User: How can a nanobody grip a site where greasy side chains lie among charged and polar ones, across strands and a helix? The target is a cytoplasmic protein from unclassified candidate division Zixibacteria.

Target sequence: MVVGICTIELHLPESSSLKSKRQILKRIKDRIRNRFNVSLAEVENNDLWQRTTLGVAAVANQGKFVNQVLSQVIEHLHKESGVVVLDYSMELW

Starting nanobody: QVQLVESGGGLVQAGASLRLSCAASGSISSSNILLMGWYRQAPGKQRELVAAITPGDGYINYADSVKGRFTISRDRAKNMVYLQMNSLKPEDTAVYYCNFIFRIRRDIEDSWGQGTQVTVSS

Computed backbone of the complex, before any changes:
Amino acid sequence: MVVGICTIELHLPESSSLKSKRQILKRIKDRIRNRFNVSLAEVENNDLWQRTTLGVAAVANQGKFVNQVLSQVIEHLHKESGVVVLDYSMELW
Amino acid sequence: QVQLVESGGGLVQAGASLRLSCAASGSISSSNILLMGWYRQAPGKQRELVAAITPGDGYINYADSVKGRFTISRDRAKNMVYLQMNSLKPEDTAVYYCNFIFRIRRDIEDSWGQGTQVTVSS
Repeated sequence: MVVGICTIELHLPESSSLKSKRQILKRIKDRIRNRFNVSLAEVENNDLWQRTTLGVAAVANQGKFVNQVLSQVIEHLHKESGVVVLDYSMELW
Repeated sequence: QVQLVESGGGLVQAGASLRLSCAASGSISSSNILLMGWYRQAPGKQRELVAAITPGDGYINYADSVKGRFTISRDRAKNMVYLQMNSLKPEDTAVYYCNFIFRIRRDIEDSWGQGTQVTVSS
């Protein structure tokens, strides 16, 4: 069993309030959950309307499959309108 | 501290081109830069992202309203970022701001230029 954790720093340039940030993030999180077999949550609350940190976790029987699904989530976010991936880090256990 | 200075703005007619430049001065490590980009703000409107480069993965993001007309580029050696603006429209009229986002230890910080005015007349 391999567990992968990806921490993703996002910029939300179209967000104008905490309410609009929540709406944008709900859309993004729903699309990820619908497409990928992963667990995700916002892991760091900052007061900035245009930034968030997502935590994404995956489990599989081989590290290459965990790496593939987490990399696919990153690629999906690069294609998502209104979201910029600032940075990410990945750990396999 | 990173200081950003924009240049290249002006008054032009619709359909014209302009090239904006942003010079970064001060001590900066390219490995700490997360985003280099351009925002704009028209009177009475919110500041919006126009174009950005994320150096770590090489992705470039454009606002839908400028895709195919604007091109962002960088000069790594000079810590410069550019915005080539073609086929300008009156709705592109705004103050254009250069923005760098960078990591300092655990913190993510940004630096903003003073802005350069772009005015597109019909």

Expert: In general, it must cover the greasy surface without stranding polar groups. Every structure and outcome here is computed, and none is measured. Each candidate is compared with the parent, the best design so far. Numbering is sequential along each chain, not by an antibody scheme.

User: What does Leu34→Phe do in the binder's CDR1?

Expert: It is predicted to be very damaging. Leu34 rests against target Leu86 and Asp87, whereas the candidate has no reliable placement. The rigid ring may not fit there.

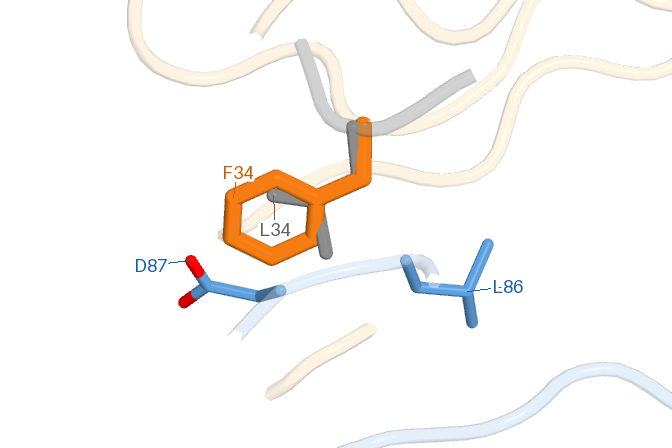
Leu34→Phe beside target Leu86 and Asp87, with the old side chain gray, the new one orange and target residues blue. Here and below, any dashes link polar atoms that lie close in one sampled model; the text goes by what most predictions agree on, which may be fewer bonds.

User: And Leu35→Ile, next door?

Expert: Predicted binding is sharply reduced. Leu35 lies against target Leu86, but with isoleucine no convincing complex emerges. Both are greasy, so shape may be the cause.

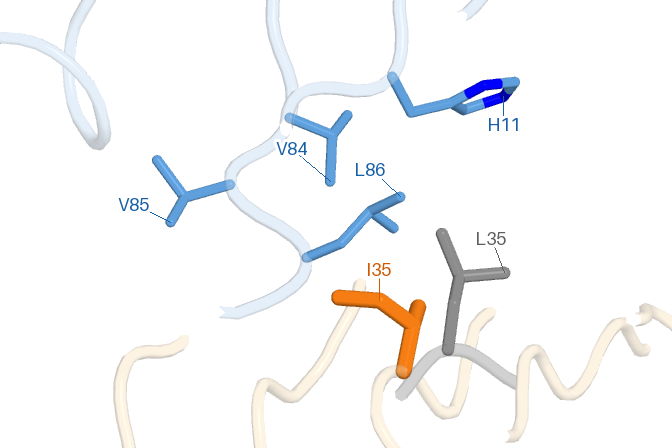
Leu35→Ile with target His11, Val84, Val85 and Leu86.

User: What about Ile101→Thr in CDR3?

Expert: It is predicted to be tolerated, without gain, so the parent stays. Packing against target Leu86 gives way to a faint touch on target Arg51. Binder Ile108 loses its backbone hydrogen bond to that arginine, while binder Arg103 gains a salt bridge to target Glu9, perhaps compensating.

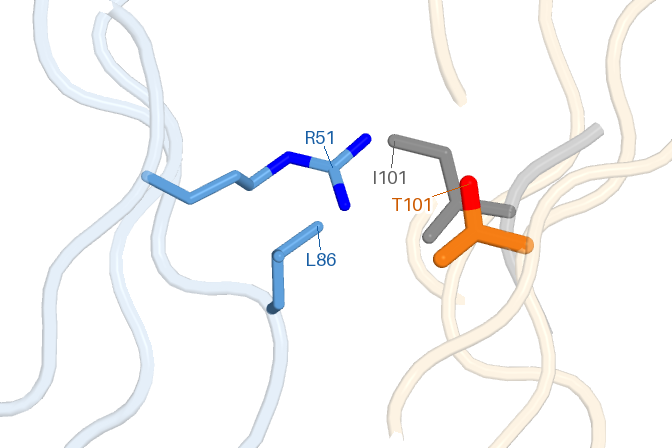
Ile101→Thr with target Arg51 and Leu86.

User: How does Gly56→Val in CDR2 fare?

Expert: It is expected to enhance affinity and is carried forward. Glycine has no lasting contact, whereas valine nestles against target Asp87 and Tyr88. Binder Asp57 also gains packing and a hydrogen bond with that tyrosine. Valine probably fills empty space and may steady the loop.

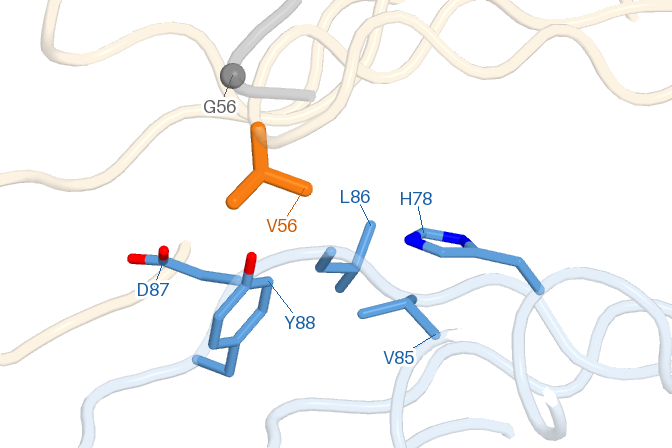
Gly56→Val with target His78, Asp87 and Tyr88.

User: And Asp107→Glu in CDR3?

Expert: Predicted binding is essentially unchanged, and the parent stays. The charge is the same, and neither acid steadily engages the target.

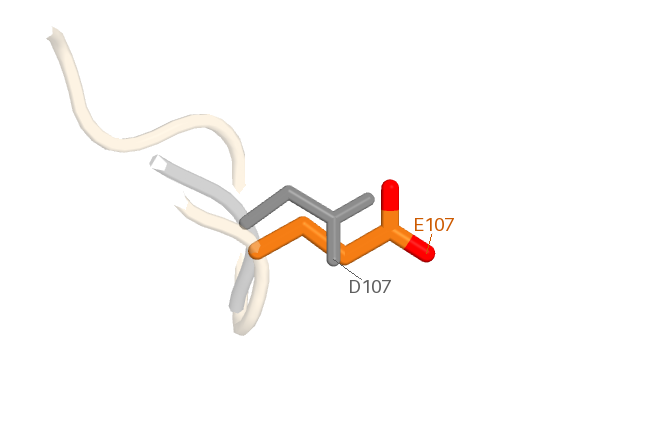
Asp107→Glu, with no target residue near enough to draw.

User: What of Leu35→Val/Ile104→Val/Ile108→Ser/Asp110→Glu, across CDR1 and CDR3?

Expert: Predicted binding is improved, making this the parent. Val35 only grazes target Val84, Val85 and Leu86, where leucine packs against the last. Ser108 hydrogen-bonds to target Arg51, replacing isoleucine's backbone bond there and its packing with target Glu9 and Arg51. Glu110 newly brushes target His11, and position 104 stays out of contact.

The nanobody also shifts. Its Thr54 meets target His78 and its Arg103 pairs with target Glu9. Binder Tyr39 and Tyr59 lose hydrogen bonds to target His11 and Glu75 respectively, and binder Leu49 leaves target Pro13. No single change can take the credit.

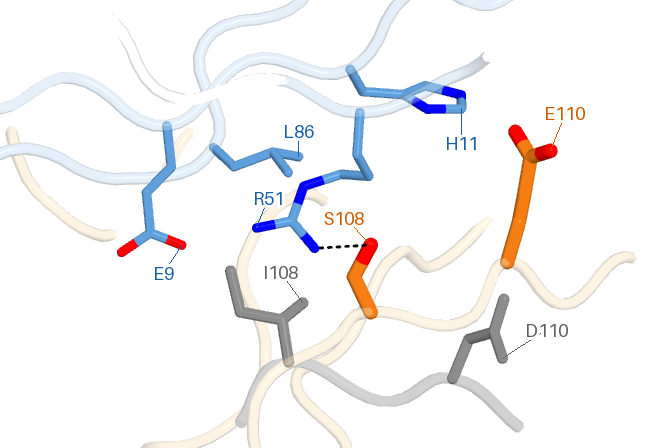
Ile108→Ser/Asp110→Glu with target Glu9, His11, Arg51 and Leu86.

User: What happens with Glu110→Gln?

Expert: The change is predicted to be tolerated but brings no benefit, so glutamate stays. Either residue merely skims target His11, suggesting that this charge matters little.

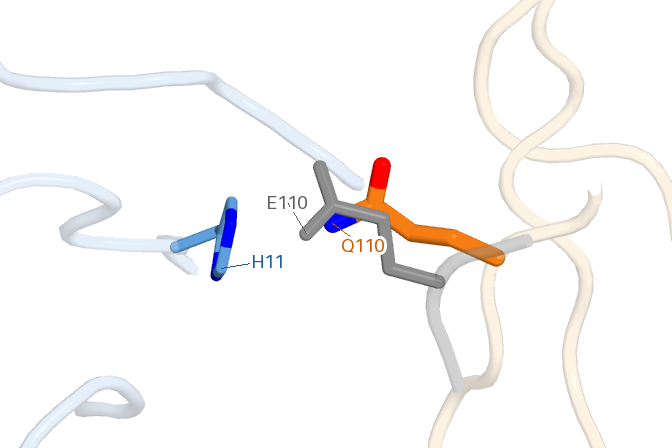
Glu110→Gln with target His11.

User: And Ser108→Asp?

Expert: This is expected to reduce affinity greatly. Serine's hydrogen bond to target Arg51 becomes a salt bridge with packing, so the contacts do not explain the loss. Stripping water from the carboxylate may cost more than the pairing returns.

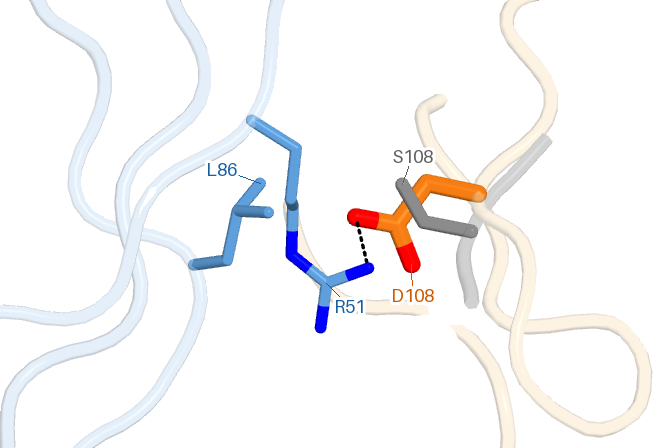
Ser108→Asp with target Arg51 and Leu86.

User: How about Asp57→Arg in CDR2?

Expert: Predicted binding is severely reduced. Asp57 hydrogen-bonds to target His78 and Tyr88 and leans on the tyrosine, while the candidate finds no dependable position. A long cation probably cannot replace a short hydrogen-bond acceptor.

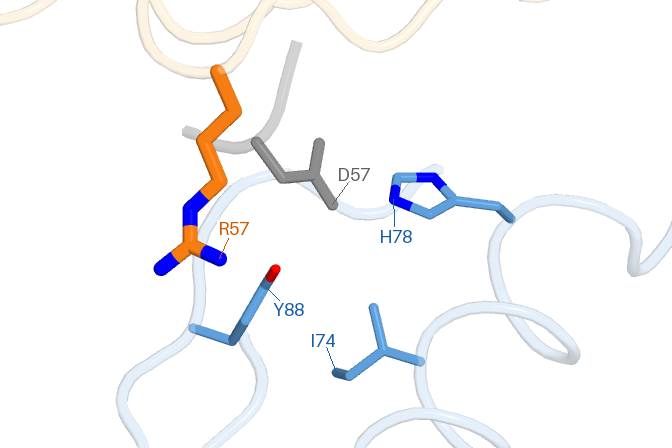
Asp57→Arg, overlaid on the parent's pose, with target Ile74, His78 and Tyr88.

User: What does Pro55→Ser do in that loop?

Expert: It is predicted to be advantageous and joins the parent. Neither residue keeps contact with the target, but binder Asn61 gains a hydrogen bond to the backbone of target His78. Removing proline's constraint may let the loop settle better.

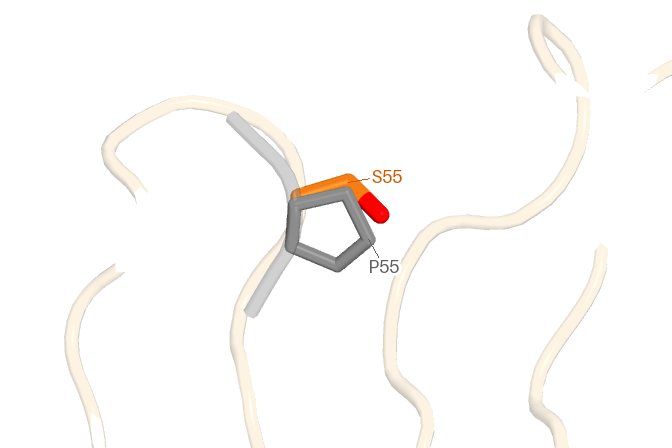
Pro55→Ser, with no target residue near enough to draw.

User: And Asp57→Ser/Tyr59→Phe/Arg103→Leu/Arg106→His, across CDR2 and CDR3?

Expert: The set is predicted to be highly damaging, leaving no credible complex. In the parent, Asp57 bonds to target His78 and Tyr88, Tyr59 lies against that histidine, Arg103 pairs with target Glu9 and Asp87, and Arg106 has no steady partner. Losing the polar links is a plausible cause, though none is isolated.

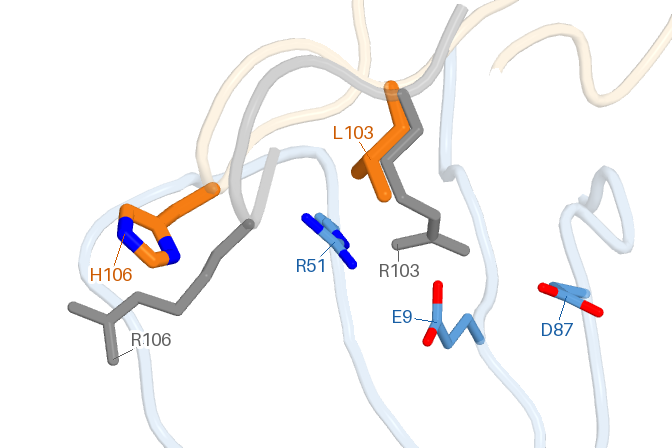
Arg103→Leu/Arg106→His, overlaid on the parent's pose, with target Glu9, Arg51 and Asp87.

User: What about Leu34→Ile/Tyr59→Phe/Ser108→Gly/Glu110→Ser?

Expert: Predicted binding is greatly reduced, and the placement becomes uncertain. The parent's Leu34 covers target Leu86 and Asp87, and its Tyr59 meets target His78. Its Ser108 by now only grazes target Arg51 and Leu86, as Glu110 does target His11. Altered packing or a looser CDR3 could be responsible.

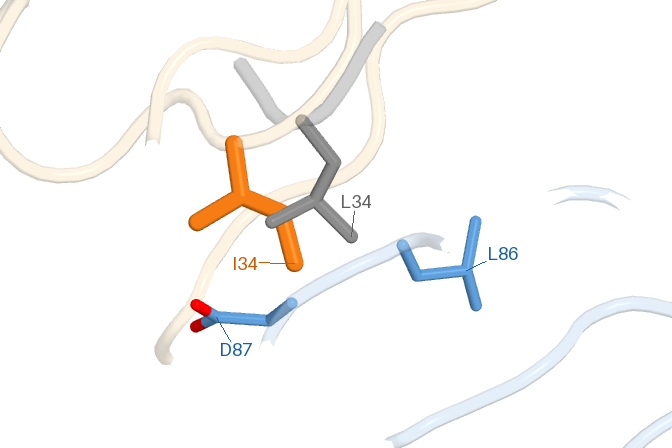
Leu34→Ile with target Leu86 and Asp87.

User: And Val56→Ser/Tyr59→Phe/Arg106→Tyr/Glu110→Asn?

Expert: Together they are expected to reduce affinity steeply, with no trustworthy arrangement. Serine may forfeit valine's packing against target Asp87 and Tyr88, whereas binder positions 106 and 110 have little contact to lose. Tyr59→Phe recurs in these poor combinations, but its own effect is unknown.

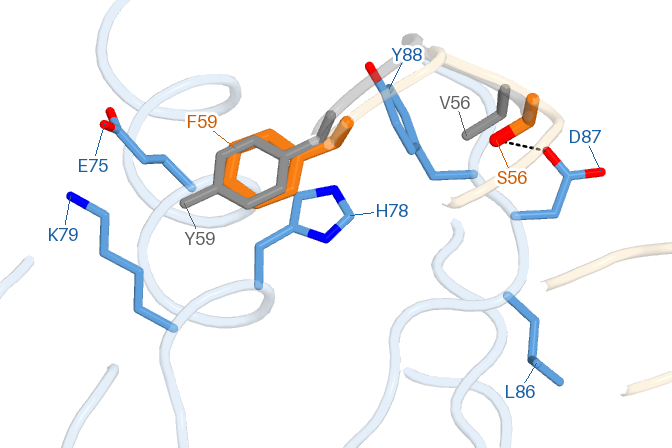
Val56→Ser/Tyr59→Phe with target Glu75, His78, Asp87 and Tyr88.

User: How does Leu34→Lys fare?

Expert: It is predicted to be strongly damaging. Lysine still touches target Asp87 but trades packing against target Leu86 for a salt bridge to target Glu9, which binder Arg103 loses. Binder Val56 leaves target Asp87, and binder Asn61 loses its bond to target His78. New links from binder Thr54 to the target Val85 backbone and binder Glu110 to target Arg51 apparently cannot compensate.

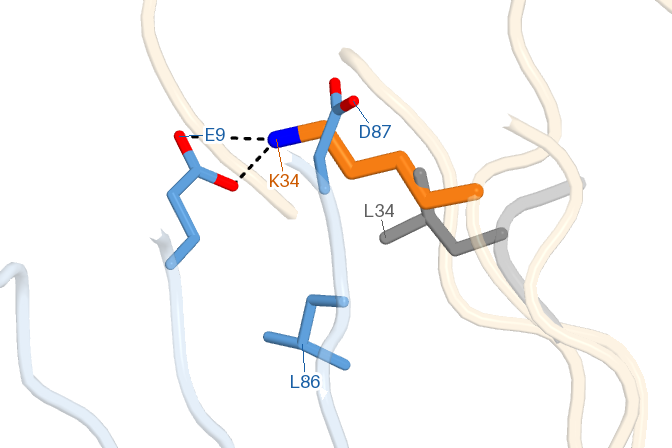
Leu34→Lys with target Glu9, Leu86 and Asp87.

User: What of Tyr59→Gln?

Expert: Predicted binding is much reduced. Glutamine still lies against target His78, and binder Val35 and Tyr39 gain packing with target Val84 and Pro13 respectively, so the contacts leave this unexplained. A broad ring may suit the histidine better than a flexible amide.

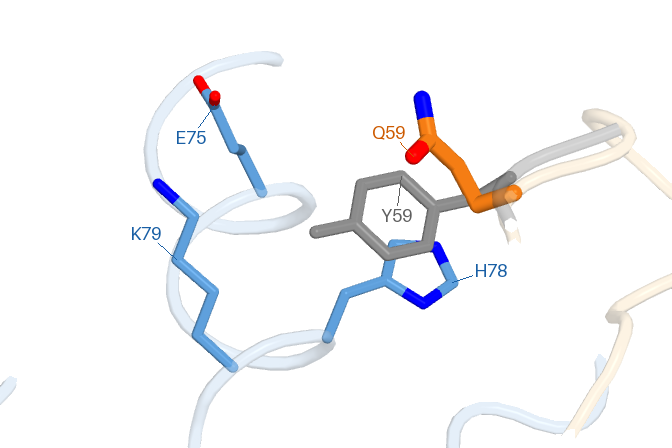
Tyr59→Gln with target Glu75, His78 and Lys79.

User: And Asp57→Pro?

Expert: Proline is expected to reduce affinity drastically, and no reliable complex appears. Its side chain cannot make aspartate's hydrogen bonds to target His78 and Tyr88, and it may distort the loop.

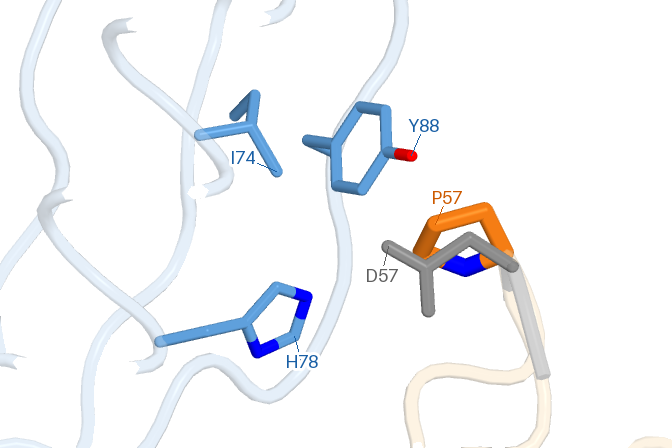
Asp57→Pro, overlaid on the parent's pose, with target Ile74, His78 and Tyr88.

User: What does Thr54→Tyr do in CDR2?

Expert: It is predicted to be very damaging. Threonine sits against target His78, whereas the candidate cannot be placed with confidence. The large ring probably crowds that spot.

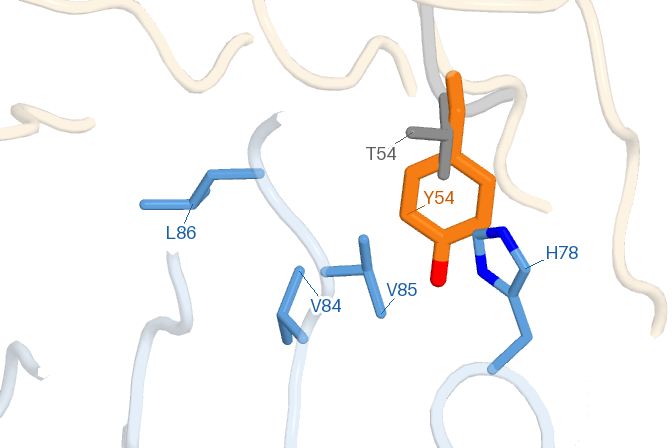
Thr54→Tyr, overlaid on the parent's pose, with target His78, Val84, Val85 and Leu86.

User: And Val56→Tyr/Asp57→Met/Ile101→Leu/Arg103→Pro?

Expert: Predicted binding is heavily reduced, with no settled placement. Every replaced residue has a role: Val56 against target Asp87 and Tyr88, Asp57 bonding to target His78 and Tyr88, Ile101 against target His11 and Leu86, and Arg103 pairing with target Glu9 and Asp87. The blame cannot be apportioned.

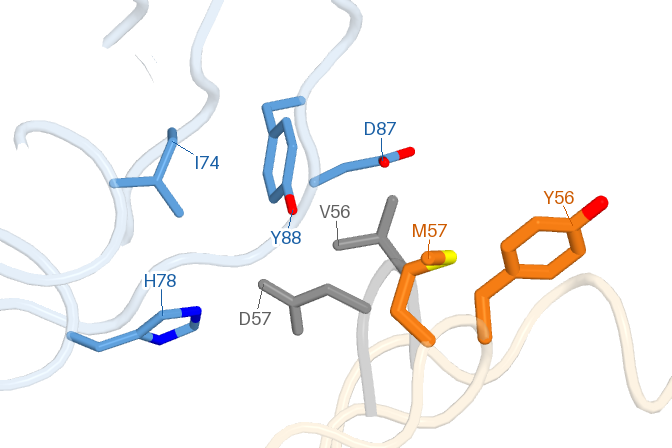
Val56→Tyr/Asp57→Met, overlaid on the parent's pose, with target Ile74, His78, Asp87 and Tyr88.

User: Which design comes out best?

Expert: The one carrying Leu35→Val/Pro55→Ser/Gly56→Val/Ile104→Val/Ile108→Ser/Asp110→Glu. Predicted binding is greatly improved over the start, with moderate confidence in the modelled interface.

Final sequence: QVQLVESGGGLVQAGASLRLSCAASGSISSSNILVMGWYRQAPGKQRELVAAITSVDGYINYADSVKGRFTISRDRAKNMVYLQMNSLKPEDTAVYYCNFIFRVRRDSEESWGQGTQVTVSS

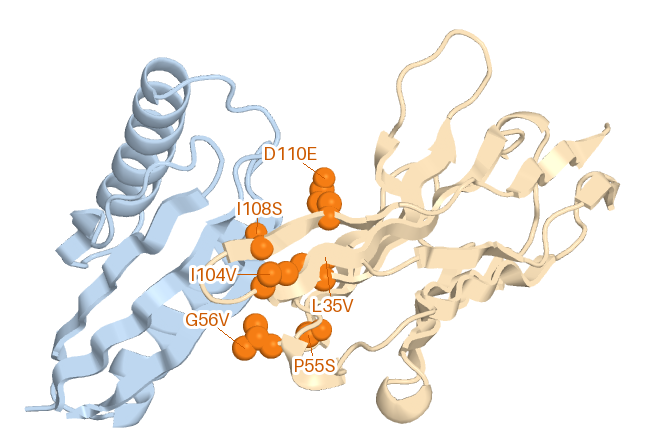
The final complex, with the target pale blue, the binder pale orange and side chains that differ from the start as orange spheres.

User: What does this target want from a binder?

Expert: The predictions favor aliphatic cover for target Leu86 from binder Leu34, Val35 and Ile101, although threonine is tolerated at 101 in the starting design. In CDR2, they favor compact Thr54 and aromatic Tyr59 against target His78, with Asn61 bonding to its backbone. They also favor valine at 56 against target Asp87 and Tyr88, the short acceptor Asp57 between target His78 and Tyr88, and serine over proline at 55. Binder Arg103 supplies a positive partner for target Glu9 and Asp87, while binder positions 107 and 110 accept conservative changes.

On the binder, they argue against large rings at 34 or 54, isoleucine at 35, glutamine at 59, and arginine or proline at 57. Lysine at 34 and aspartate at 108 are also disfavored, even though each forms a new salt bridge.